The target is FliT, the flagella biosynthesis chaperone for FliD, from Shewanella, and the binder is a nanobody; residues are numbered sequentially along each chain shown.

Target sequence: MVNEKQLDELNKELGILMDEILSLPVDDEKTEILVSNLQGMVSRRQNLLSMYLNEIKDKQLLNEQLLLSKKFEDTAKKIQQERQDLLSVLKKGKRQLNVYKSVDSNR
Starting binder sequence: DVQLQESGGGLVQAGGSLRLSCAASGSDLSDDDVGWWRQAPGKEREFVARIISEKTTFLADSVKGRFTISIDSAENTLALQMNRLKPEDTAVYYCFAFSKGRYWGQGTQVTVSS

Computed backbone of the complex, before any changes:
Amino acid sequence: MVNEKQLDELNKELGILMDEILSLPVDDEKTEILVSNLQGMVSRRQNLLSMYLNEIKDKQLLNEQLLLSKKFEDTAKKIQQERQDLLSVLKKGKRQLNVYKSVDSNR
Amino acid sequence: DVQLQESGGGLVQAGGSLRLSCAASGSDLSDDDVGWWRQAPGKEREFVARIISEKTTFLADSVKGRFTISIDSAENTLALQMNRLKPEDTAVYYCFAFSKGRYWGQGTQVTVSS
């Protein structure tokens, strides 16, 4: 069915995007765009799944998709946390550099 | 915190098979995102296979139909069965776990001769 095919395709795209992100260093410039795309795909998948809740009569299939939702969400949260931690370190380092430049300029 | 140790690499002729194994400590592999990446000389590290919940697998297009990934949850080990090996599969293979952070093993060399 078309909607079932859309969910399967989105699961594959999410896996590929996660693998791409995990193949790059956390500080790679491409990570910001990829993480934004990942957040969008997770939301899109969740919306699509909620549309199918009344259509999925196979209890095993439904349980498998809900478990996969948890795993995708957990992985996305870990990726987001890595990025937030990096940005926090970069902001702290930039603040220290600005203090150094201010002292150096007064000389 | 998480330690990963690969084994099973070596030299094999094209068309042959190898089974890589990764023993983990400090994390339950069945709860994590776990998989295999590889790096050939002069190339960037590339995705090979990943497994979720012992059932859902992702394989790079270049290895589909030839490689199989699995978890032995009782032994807390990750395996990569590699069949019909090609010279292009020559690389250092890294076990990977994404738990609280990213963890990589030391790597095991796979060399496929023609």

Every structure here, and every gain, loss or tie in binding, is a computational estimate, not a laboratory measurement.

What happens when the starting binder takes four changes together: p.Asp33Asn in CDR1, p.Phe58Tyr in CDR2, and p.Phe98Ile and p.Arg102Lys in CDR3? This candidate ranks far worse, and the start remains the running best. Before the changes, Asp33 forms a salt bridge with the target's Lys78 and a hydrogen bond to Thr75, Phe58 rests on Gly15 and Phe72, and Phe98 covers Leu22, Lys78, Ile79 and Glu82. Arg102 pairs with Glu82 and hydrogen-bonds to the backbone of Leu22 and Leu24. Afterwards the model finds no reliable placement for the binder, so no new contacts can be read. Asn33 has no charge to offer Lys78, which may contribute, but four changes together leave the blame unassigned.

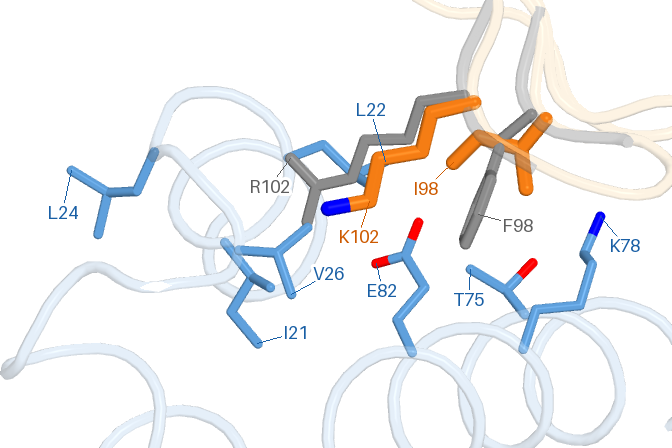
Close-up of p.Arg102Lys and p.Phe98Ile, with old side chains gray, new ones orange and target residues such as Leu22, Lys78 and Glu82 blue; the variant is laid onto the earlier design's pose. The close-ups each come from a single predicted structure, whose polar contacts are dashed; the text counts only contacts that most of the models share.

Does the start gain or lose from p.Ser53Leu, a single change in CDR2? It is predicted to bind more tightly, so Leu53 is carried forward into the running best. Ser53 only grazes the target's Leu67 and Lys71, whereas Leu53 settles against Leu67, Leu68 and Lys71. A larger, greasy side chain probably suits the two leucines better than a small polar one. Elsewhere, the binder's Asp33 adds a salt bridge with Lys71 to the one it has with Lys78.

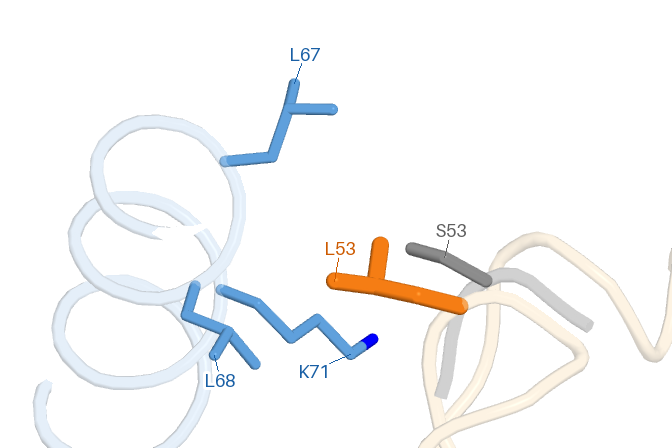
Close-up of p.Ser53Leu, with the target's Leu67, Leu68 and Lys71.

How does the running best respond to p.Ile52Asp and p.Phe58Asn in CDR2, joined by p.Phe98Asp and p.Ser99Gln in CDR3? Predicted affinity is far lower, and none of the four is kept. Ile52 had lain against the target's Lys71, Phe58 against Gly15 and Phe72, and Phe98 against Leu22, Thr75, Lys78, Ile79 and Glu82; Ser99 had made only slight contact with Lys78. The new model offers no dependable pose. Swapping Phe98 for a small, charged residue plausibly sacrifices greasy contact with Leu22 and Ile79, though the other three changes may matter as much.

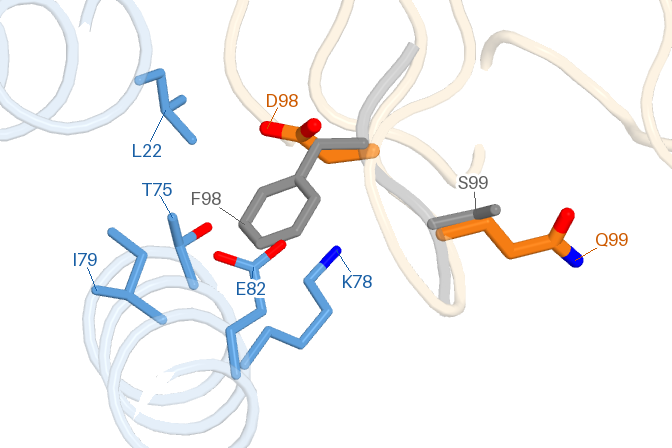
Close-up of p.Phe98Asp and p.Ser99Gln, with the target's Leu22, Thr75, Lys78, Ile79 and Glu82; the variant is laid onto the earlier design's pose.

Can the running best accommodate p.Asp31Trp in CDR1, p.Phe58Val in CDR2, and p.Arg102Pro and p.Tyr103His in CDR3? The modelled interaction becomes much weaker, and the running best stands. Asp31 had used its backbone to hydrogen-bond to the target's Lys71, Phe58 had covered Gly15 and Phe72, and Arg102 had held Glu82 and the backbone of Leu22 and Leu24. Tyr103 had no lasting contact to lose. The variant has no trustworthy pose. Proline cannot replace arginine's positive charge opposite Glu82, a likely but unisolated part of the loss.

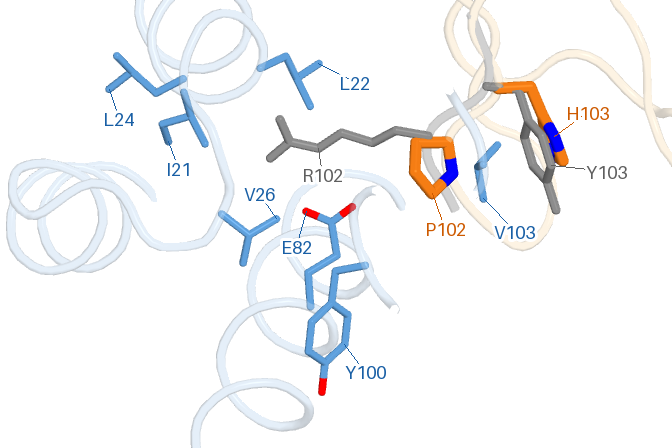
Close-up of p.Arg102Pro and p.Tyr103His, with target residues including Leu22, Leu24, Val26 and Glu82; the variant is laid onto the earlier design's pose.

What if p.Asp32Asn and p.Asp33Val in CDR1 are combined with p.Leu53Thr and p.Lys55Ser in CDR2? This candidate is predicted to bind far more weakly and is set aside. The binder shifts on the target. Val33 still touches Thr75 but loses the hydrogen bond there and the salt bridges with Lys71 and Lys78. Thr53 keeps only Leu68, and Ser55 gives up Lys55's salt bridge with Glu64. Asn32 does gain a backbone hydrogen bond to Lys71, while Asp31 loses its own. Trp37, in the framework, moves from Leu22 and Ser23 to Asp19; Arg50 gains contact with Gly15, and Ile52 with Leu68. The lost charge pairs are a reasonable suspect, but the changes cannot be separated.

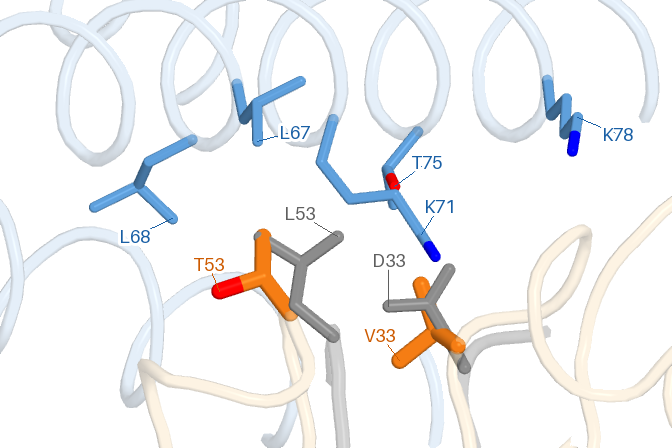
Close-up of p.Asp33Val and p.Leu53Thr, with the target's Leu67, Leu68, Lys71, Thr75 and Lys78.

And if only CDR2's Lys55 is altered, by p.Lys55Tyr? It ranks far worse, so Lys55 stays. Lys55 forms a salt bridge with the target's Glu64; Tyr55 merely brushes Glu64 and Leu67. An uncharged tyrosine cannot replace that charge pair, which probably explains some of the loss. The effects also spread: Asp33 loses its salt bridge with Lys78, and Trp37 leaves Leu22 and Ser23 for Asp19. New contacts from Phe58 to Asn11 and Lys12 do not rescue the prediction.

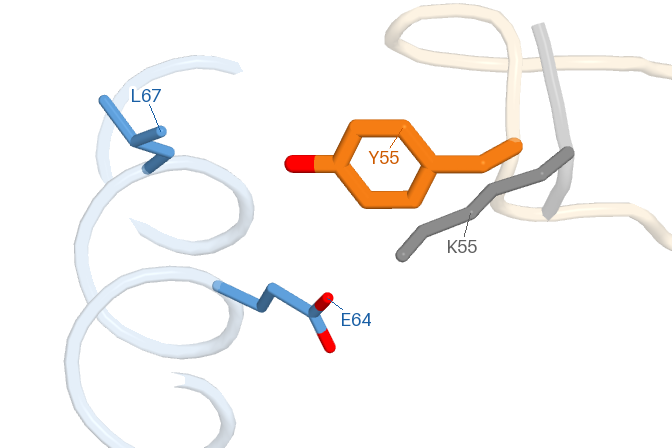
Close-up of p.Lys55Tyr, with the target's Glu64 and Leu67.

Is Phe98, in CDR3, replaceable by a polar side chain of moderate length, through p.Phe98Gln? Predicted affinity drops sharply, and the running best is unchanged. Phe98 covers the target's Leu22, Thr75, Lys78, Ile79 and Glu82, and its backbone hydrogen-bonds to Lys78. With Gln98 the model no longer gives a clear pose. Since this change is alone, the loss belongs to it; the missing aromatic bulk is the likely reason.

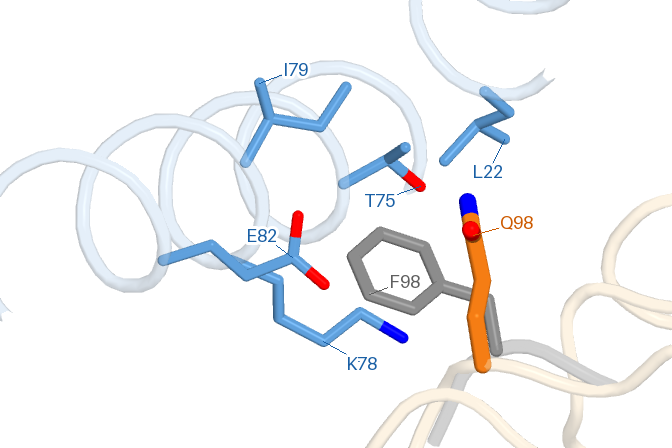
Close-up of p.Phe98Gln, with the target's Leu22, Thr75, Lys78, Ile79 and Glu82; the variant is laid onto the earlier design's pose.

Does a shorter polar residue fare differently at the same place, with p.Phe98Asn? The modelled interaction is again much weaker, and Phe98 is retained. The contacts at stake are the same: Leu22, Thr75, Lys78, Ile79 and Glu82. Asn98 also leaves the binder without a reliable placement. Like glutamine, asparagine lacks the ring and is more polar, so it is probably a poor substitute beside Leu22 and Ile79.

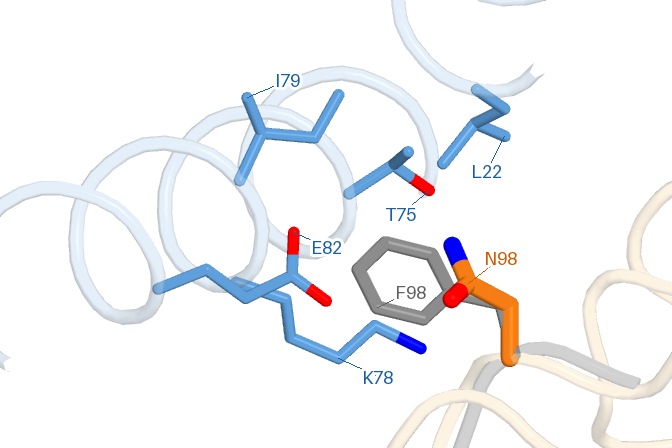
Close-up of p.Phe98Asn, with the target's Leu22, Thr75, Lys78, Ile79 and Glu82; the variant is laid onto the earlier design's pose.

What does a positive charge do at CDR2's position 53, through p.Leu53Arg? This candidate is predicted to bind far more weakly, and Leu53 remains. Leu53 touches Leu67, Leu68 and Lys71, whereas Arg53 finds no lasting partner. Repulsion from the target's Lys71, also positive, is a likely contributor. Asp33 loses its salt bridges with both Lys71 and Lys78, while Trp37 gains contact with Asp19.

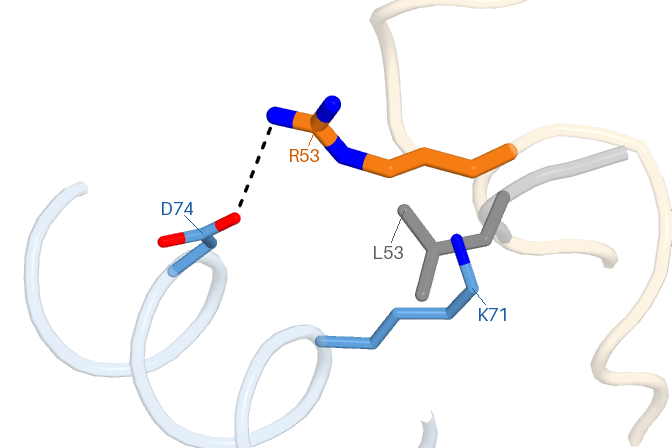
Close-up of p.Leu53Arg, with the target's Lys71 and Asp74; the old binder is laid onto the new pose.

Would the running best do better or worse with p.Phe58Arg in CDR2? It ranks better, and Arg58 joins Leu53 in the running best. Phe58 had rested on Gly15 and Phe72. Arg58 keeps Gly15, adds Ile16 and forms a salt bridge with Asp19; pairing opposite charges plausibly helps. There are costs: Ile52 loses Lys71, Lys55 loses its salt bridge with Glu64, and the backbone hydrogen bond to Lys71 passes from Asp31 to Asp32. The prediction improves despite them.

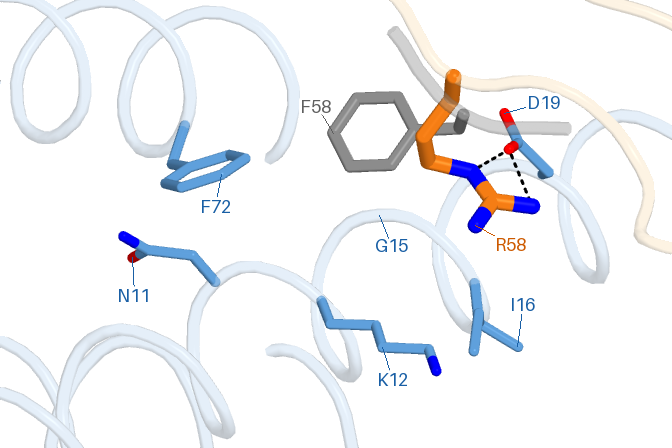
Close-up of p.Phe58Arg, with target residues including Gly15, Ile16, Asp19 and Phe72.

With Arg58 in place, how does p.Asp33Tyr in CDR1 fare? Predicted affinity is lower, so Asp33 stays. The binder shifts, and Tyr33 meets Met18, Asp19 and Leu22, with a hydrogen bond to Asp19. In exchange, the design loses Asp33's salt bridges with Lys71 and Lys78 and its contacts with Thr75. Asp31 gains a salt bridge with Lys71, and Arg50 and Ile52 reach Gly15, but Asp32 loses its backbone hydrogen bond to Lys71, and Trp37 loses Leu22 and Ser23. The new tyrosine contacts apparently do not repay the lost charge pairs here.

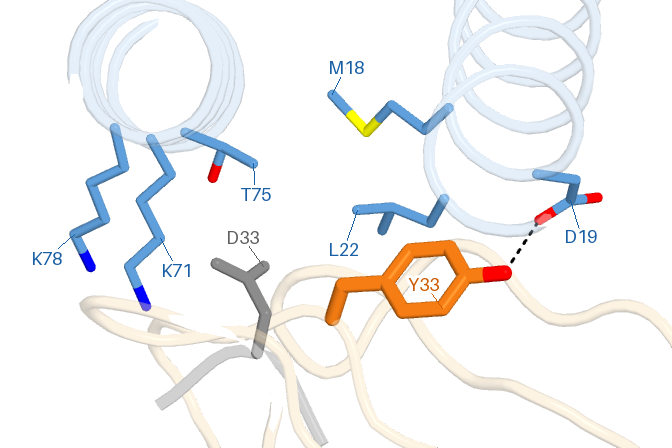
Close-up of p.Asp33Tyr, with target residues including Met18, Asp19, Leu22, Lys71 and Lys78.

Can CDR2's Thr56, which has no lasting contact, be put to use by p.Thr56Phe? This candidate ranks worse and is not carried forward. Phe56 does reach the target's Glu64 and Leu68. Lys55 also regains its salt bridge with Glu64, Ile52 regains Lys71, and the backbone hydrogen bond to Lys71 returns from Asp32 to Asp31. The only other listed loss is Trp37's contact with Leu22. These contacts do not really explain the result.

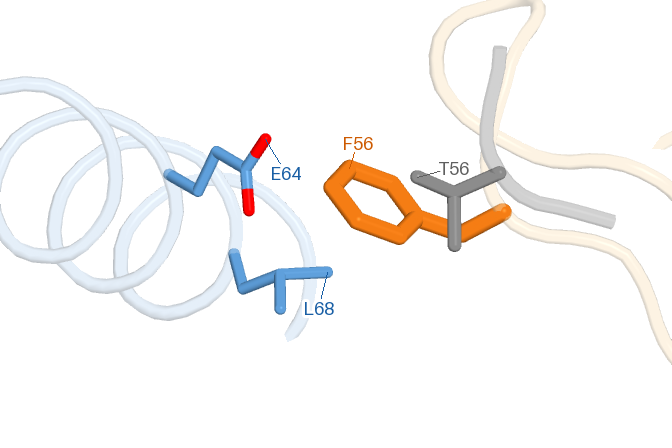
Close-up of p.Thr56Phe, with the target's Glu64 and Leu68.

What becomes of the running best with p.Asp33Gly in CDR1 and p.Arg50Lys, p.Leu53Phe and p.Arg58Tyr in CDR2? The modelled interaction is far weaker, and all four are dropped. Asp33 had paired with Lys71 and Lys78, Arg50 and Arg58 with Asp19, and Leu53 had lain against Leu67, Leu68 and Lys71. No dependable pose remains. Gly33 and Tyr58 both remove charges that had partners, a plausible weakness, but the individual effects are unknown.

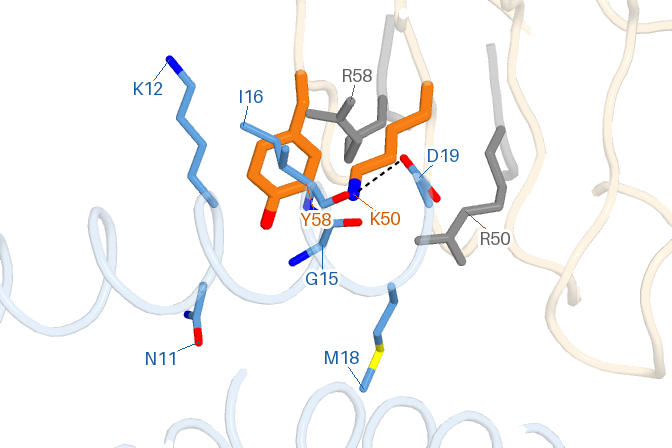
Close-up of p.Arg50Lys and p.Arg58Tyr, with target residues including Gly15, Ile16 and Asp19.

Will a greasy residue serve at position 102 in CDR3, through p.Arg102Ile? It is predicted to bind far more weakly, and Arg102 stays. Arg102 touches Leu22, Val26 and Glu82, forms a salt bridge with Glu82 and hydrogen-bonds to the backbone of Leu22 and Leu24. Ile102 leaves no clear pose. Its side chain can supply neither the charge nor the hydrogen bonds, which probably accounts for the loss, here traceable to one change.

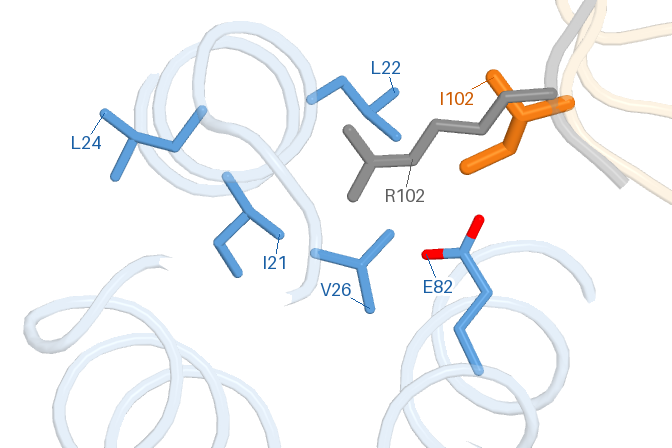
Close-up of p.Arg102Ile, with target residues including Leu22, Leu24, Val26 and Glu82; the variant is laid onto the earlier design's pose.

How does the running best take p.Asp31Gly and p.Asp32Ser in CDR1 with p.Arg50Gly and p.Leu53Lys in CDR2? It ranks far worse and is rejected. Asp31 had only a light touch on Lys71, but Asp32 gave Lys71 a backbone hydrogen bond, Arg50 paired with Asp19, and Leu53 covered Leu67, Leu68 and Lys71. The model cannot place the variant reliably. Lys53 would bring a positive charge near Lys71, a possible problem, though not one this combination can isolate.

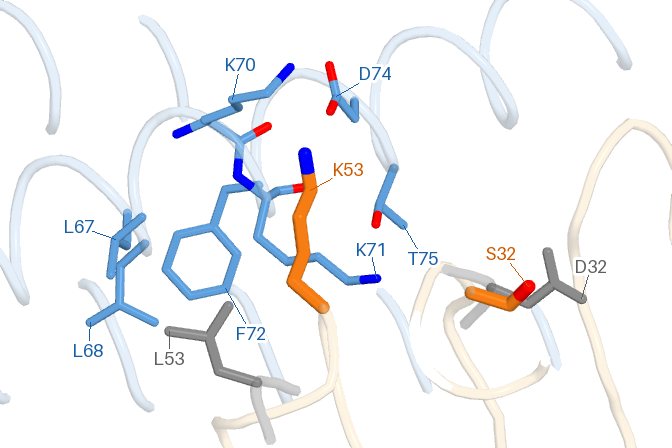
Close-up of p.Leu53Lys and p.Asp32Ser, with target residues including Leu67, Leu68, Lys71 and Thr75; the variant is laid onto the earlier design's pose.

What if p.Asp32Asn and p.Asp33Tyr in CDR1 come together with p.Leu53Thr and p.Thr56Phe in CDR2? Predicted affinity is higher, and all four enter the running best beside Arg58. Asn32 hydrogen-bonds to Lys78, Tyr33 hydrogen-bonds to Asp19 and touches Leu22, and Thr53 keeps Leu67, Leu68 and Lys71. Phe56 now covers Asn11, Lys12, Leu68 and Phe72, a broader contact than it made alone. Ser30 and Ile52 gain backbone hydrogen bonds to Lys71, and Arg50 gains Gly15. Against this, Asp33's salt bridges go, Trp37 loses Leu22, Arg58 loses Gly15, and Phe98 loses its backbone hydrogen bond. Tyr33 and Phe56 each ranked worse alone, so the benefit seems to depend on the combination; no single change earns the credit.

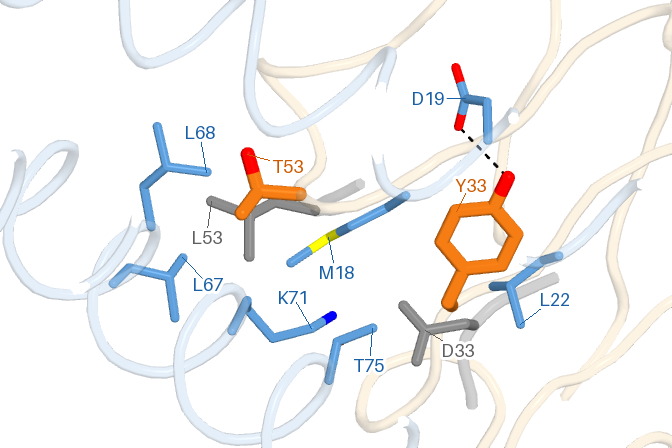
Close-up of p.Asp33Tyr and p.Leu53Thr, with target residues including Asp19, Leu22, Leu67, Leu68 and Lys71.

Does this new running best tolerate p.Ser30Tyr in CDR1, p.Phe56Ile in CDR2, and p.Phe96Val and p.Phe98Ile in CDR3? It is predicted to bind much more weakly, and none is kept. Tyr30 preserves the backbone hydrogen bond to Lys71. Ile56, however, keeps only Leu68, Val96 loses Phe96's contact with Leu22, and Ile98 retains just Leu22 and Lys78. Thr53, Lys55 and Arg102 also lose contacts, with Leu67, Glu64 and Val26 respectively, while Trp37 regains Leu22 and Arg58 touches Asp19. Replacing three aromatic rings with smaller side chains likely costs contact area, but their shares are unknown.

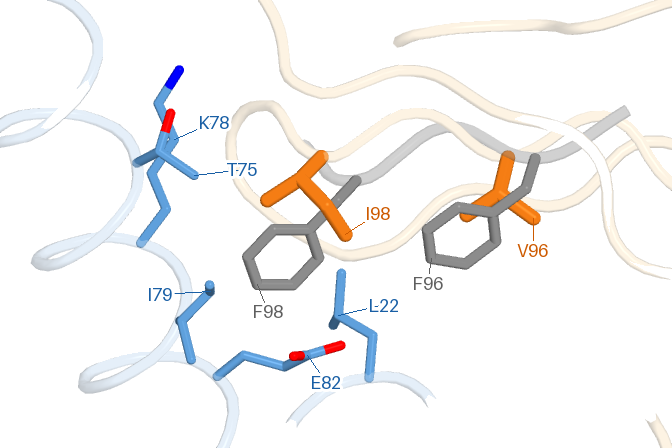
Close-up of p.Phe98Ile and p.Phe96Val, with the target's Leu22, Thr75, Lys78, Ile79 and Glu82.

Is there any advantage in lengthening an acid in CDR1, with p.Asp31Glu? The prediction is essentially level, so Asp31 is kept. Asp31 makes only passing contact with Lys71 and Lys78; Glu31 does the same and also grazes Lys70. The negative charge is unchanged, and the extra length brings no firm new contact, which fits the near tie.

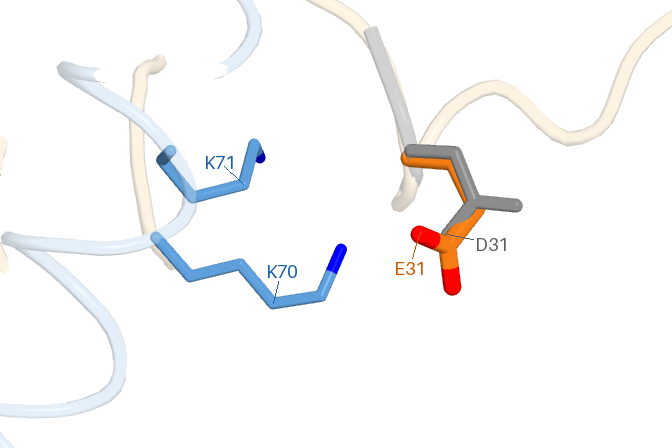
Close-up of p.Asp31Glu, with the target's Lys70 and Lys71.

The overall best is therefore the design with Asn32, Tyr33, Thr53, Phe56 and Arg58, predicted to bind far more tightly than the start.

Final binder sequence: DVQLQESGGGLVQAGGSLRLSCAASGSDLSDNYVGWWRQAPGKEREFVARIITEKFTRLADSVKGRFTISIDSAENTLALQMNRLKPEDTAVYYCFAFSKGRYWGQGTQVTVSS

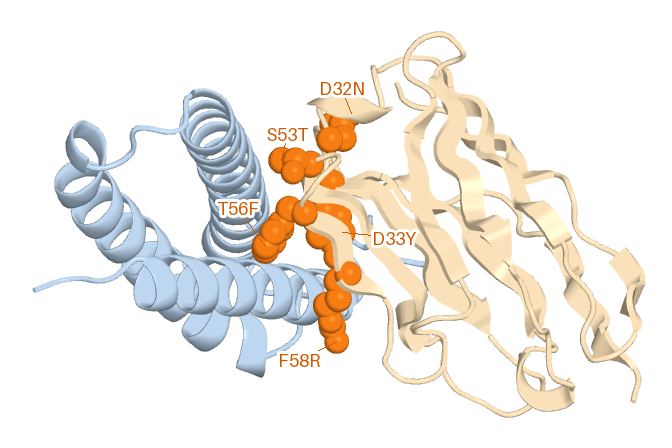
The whole final complex, with the target pale blue, the binder pale orange and the side chains that differ from the start shown as orange spheres.

What does this target want from a binder? In CDR3, the predictions favor an aromatic Phe98 over Leu22, Thr75, Lys78, Ile79 and Glu82: glutamine and asparagine each fail alone, while aspartate and isoleucine appear only in losing combinations. They also favor Arg102, whose charge meets Glu82 and whose side chain hydrogen-bonds to the backbone of Leu22 and Leu24. Isoleucine fails there alone; lysine and proline were tried only in company. Phe96 against Leu22 looks worth keeping, though its change to valine was never isolated.

Around Asp19, positive charge is favored. Arg58 improves the prediction by itself, and Arg50 pairs with the same acid, although its replacements were tested only in groups. Position 53 should meet Leu67 and Leu68 without a positive charge near Lys71: leucine beats serine, arginine fails alone, and threonine succeeds in one combination but not another. Lys55 is best kept near Glu64, since tyrosine fails there alone.

Positions 33 and 56 need to be judged with their neighbors. Asp33 can pair with Lys71 and Lys78, while Tyr33 can reach Asp19 and Leu22; Phe56 can cover Asn11, Lys12, Leu68 and Phe72. Both aromatic changes lose alone yet belong to the winning combination, alongside Asn32 and Thr53. At position 31, aspartate and glutamate are predicted to be nearly equivalent. Overall, the predictions favor aromatic and greasy contacts near the leucines and charges matched to Asp19 and Glu82, and they warn against polar replacements at Phe98 and added positive charge beside Lys71.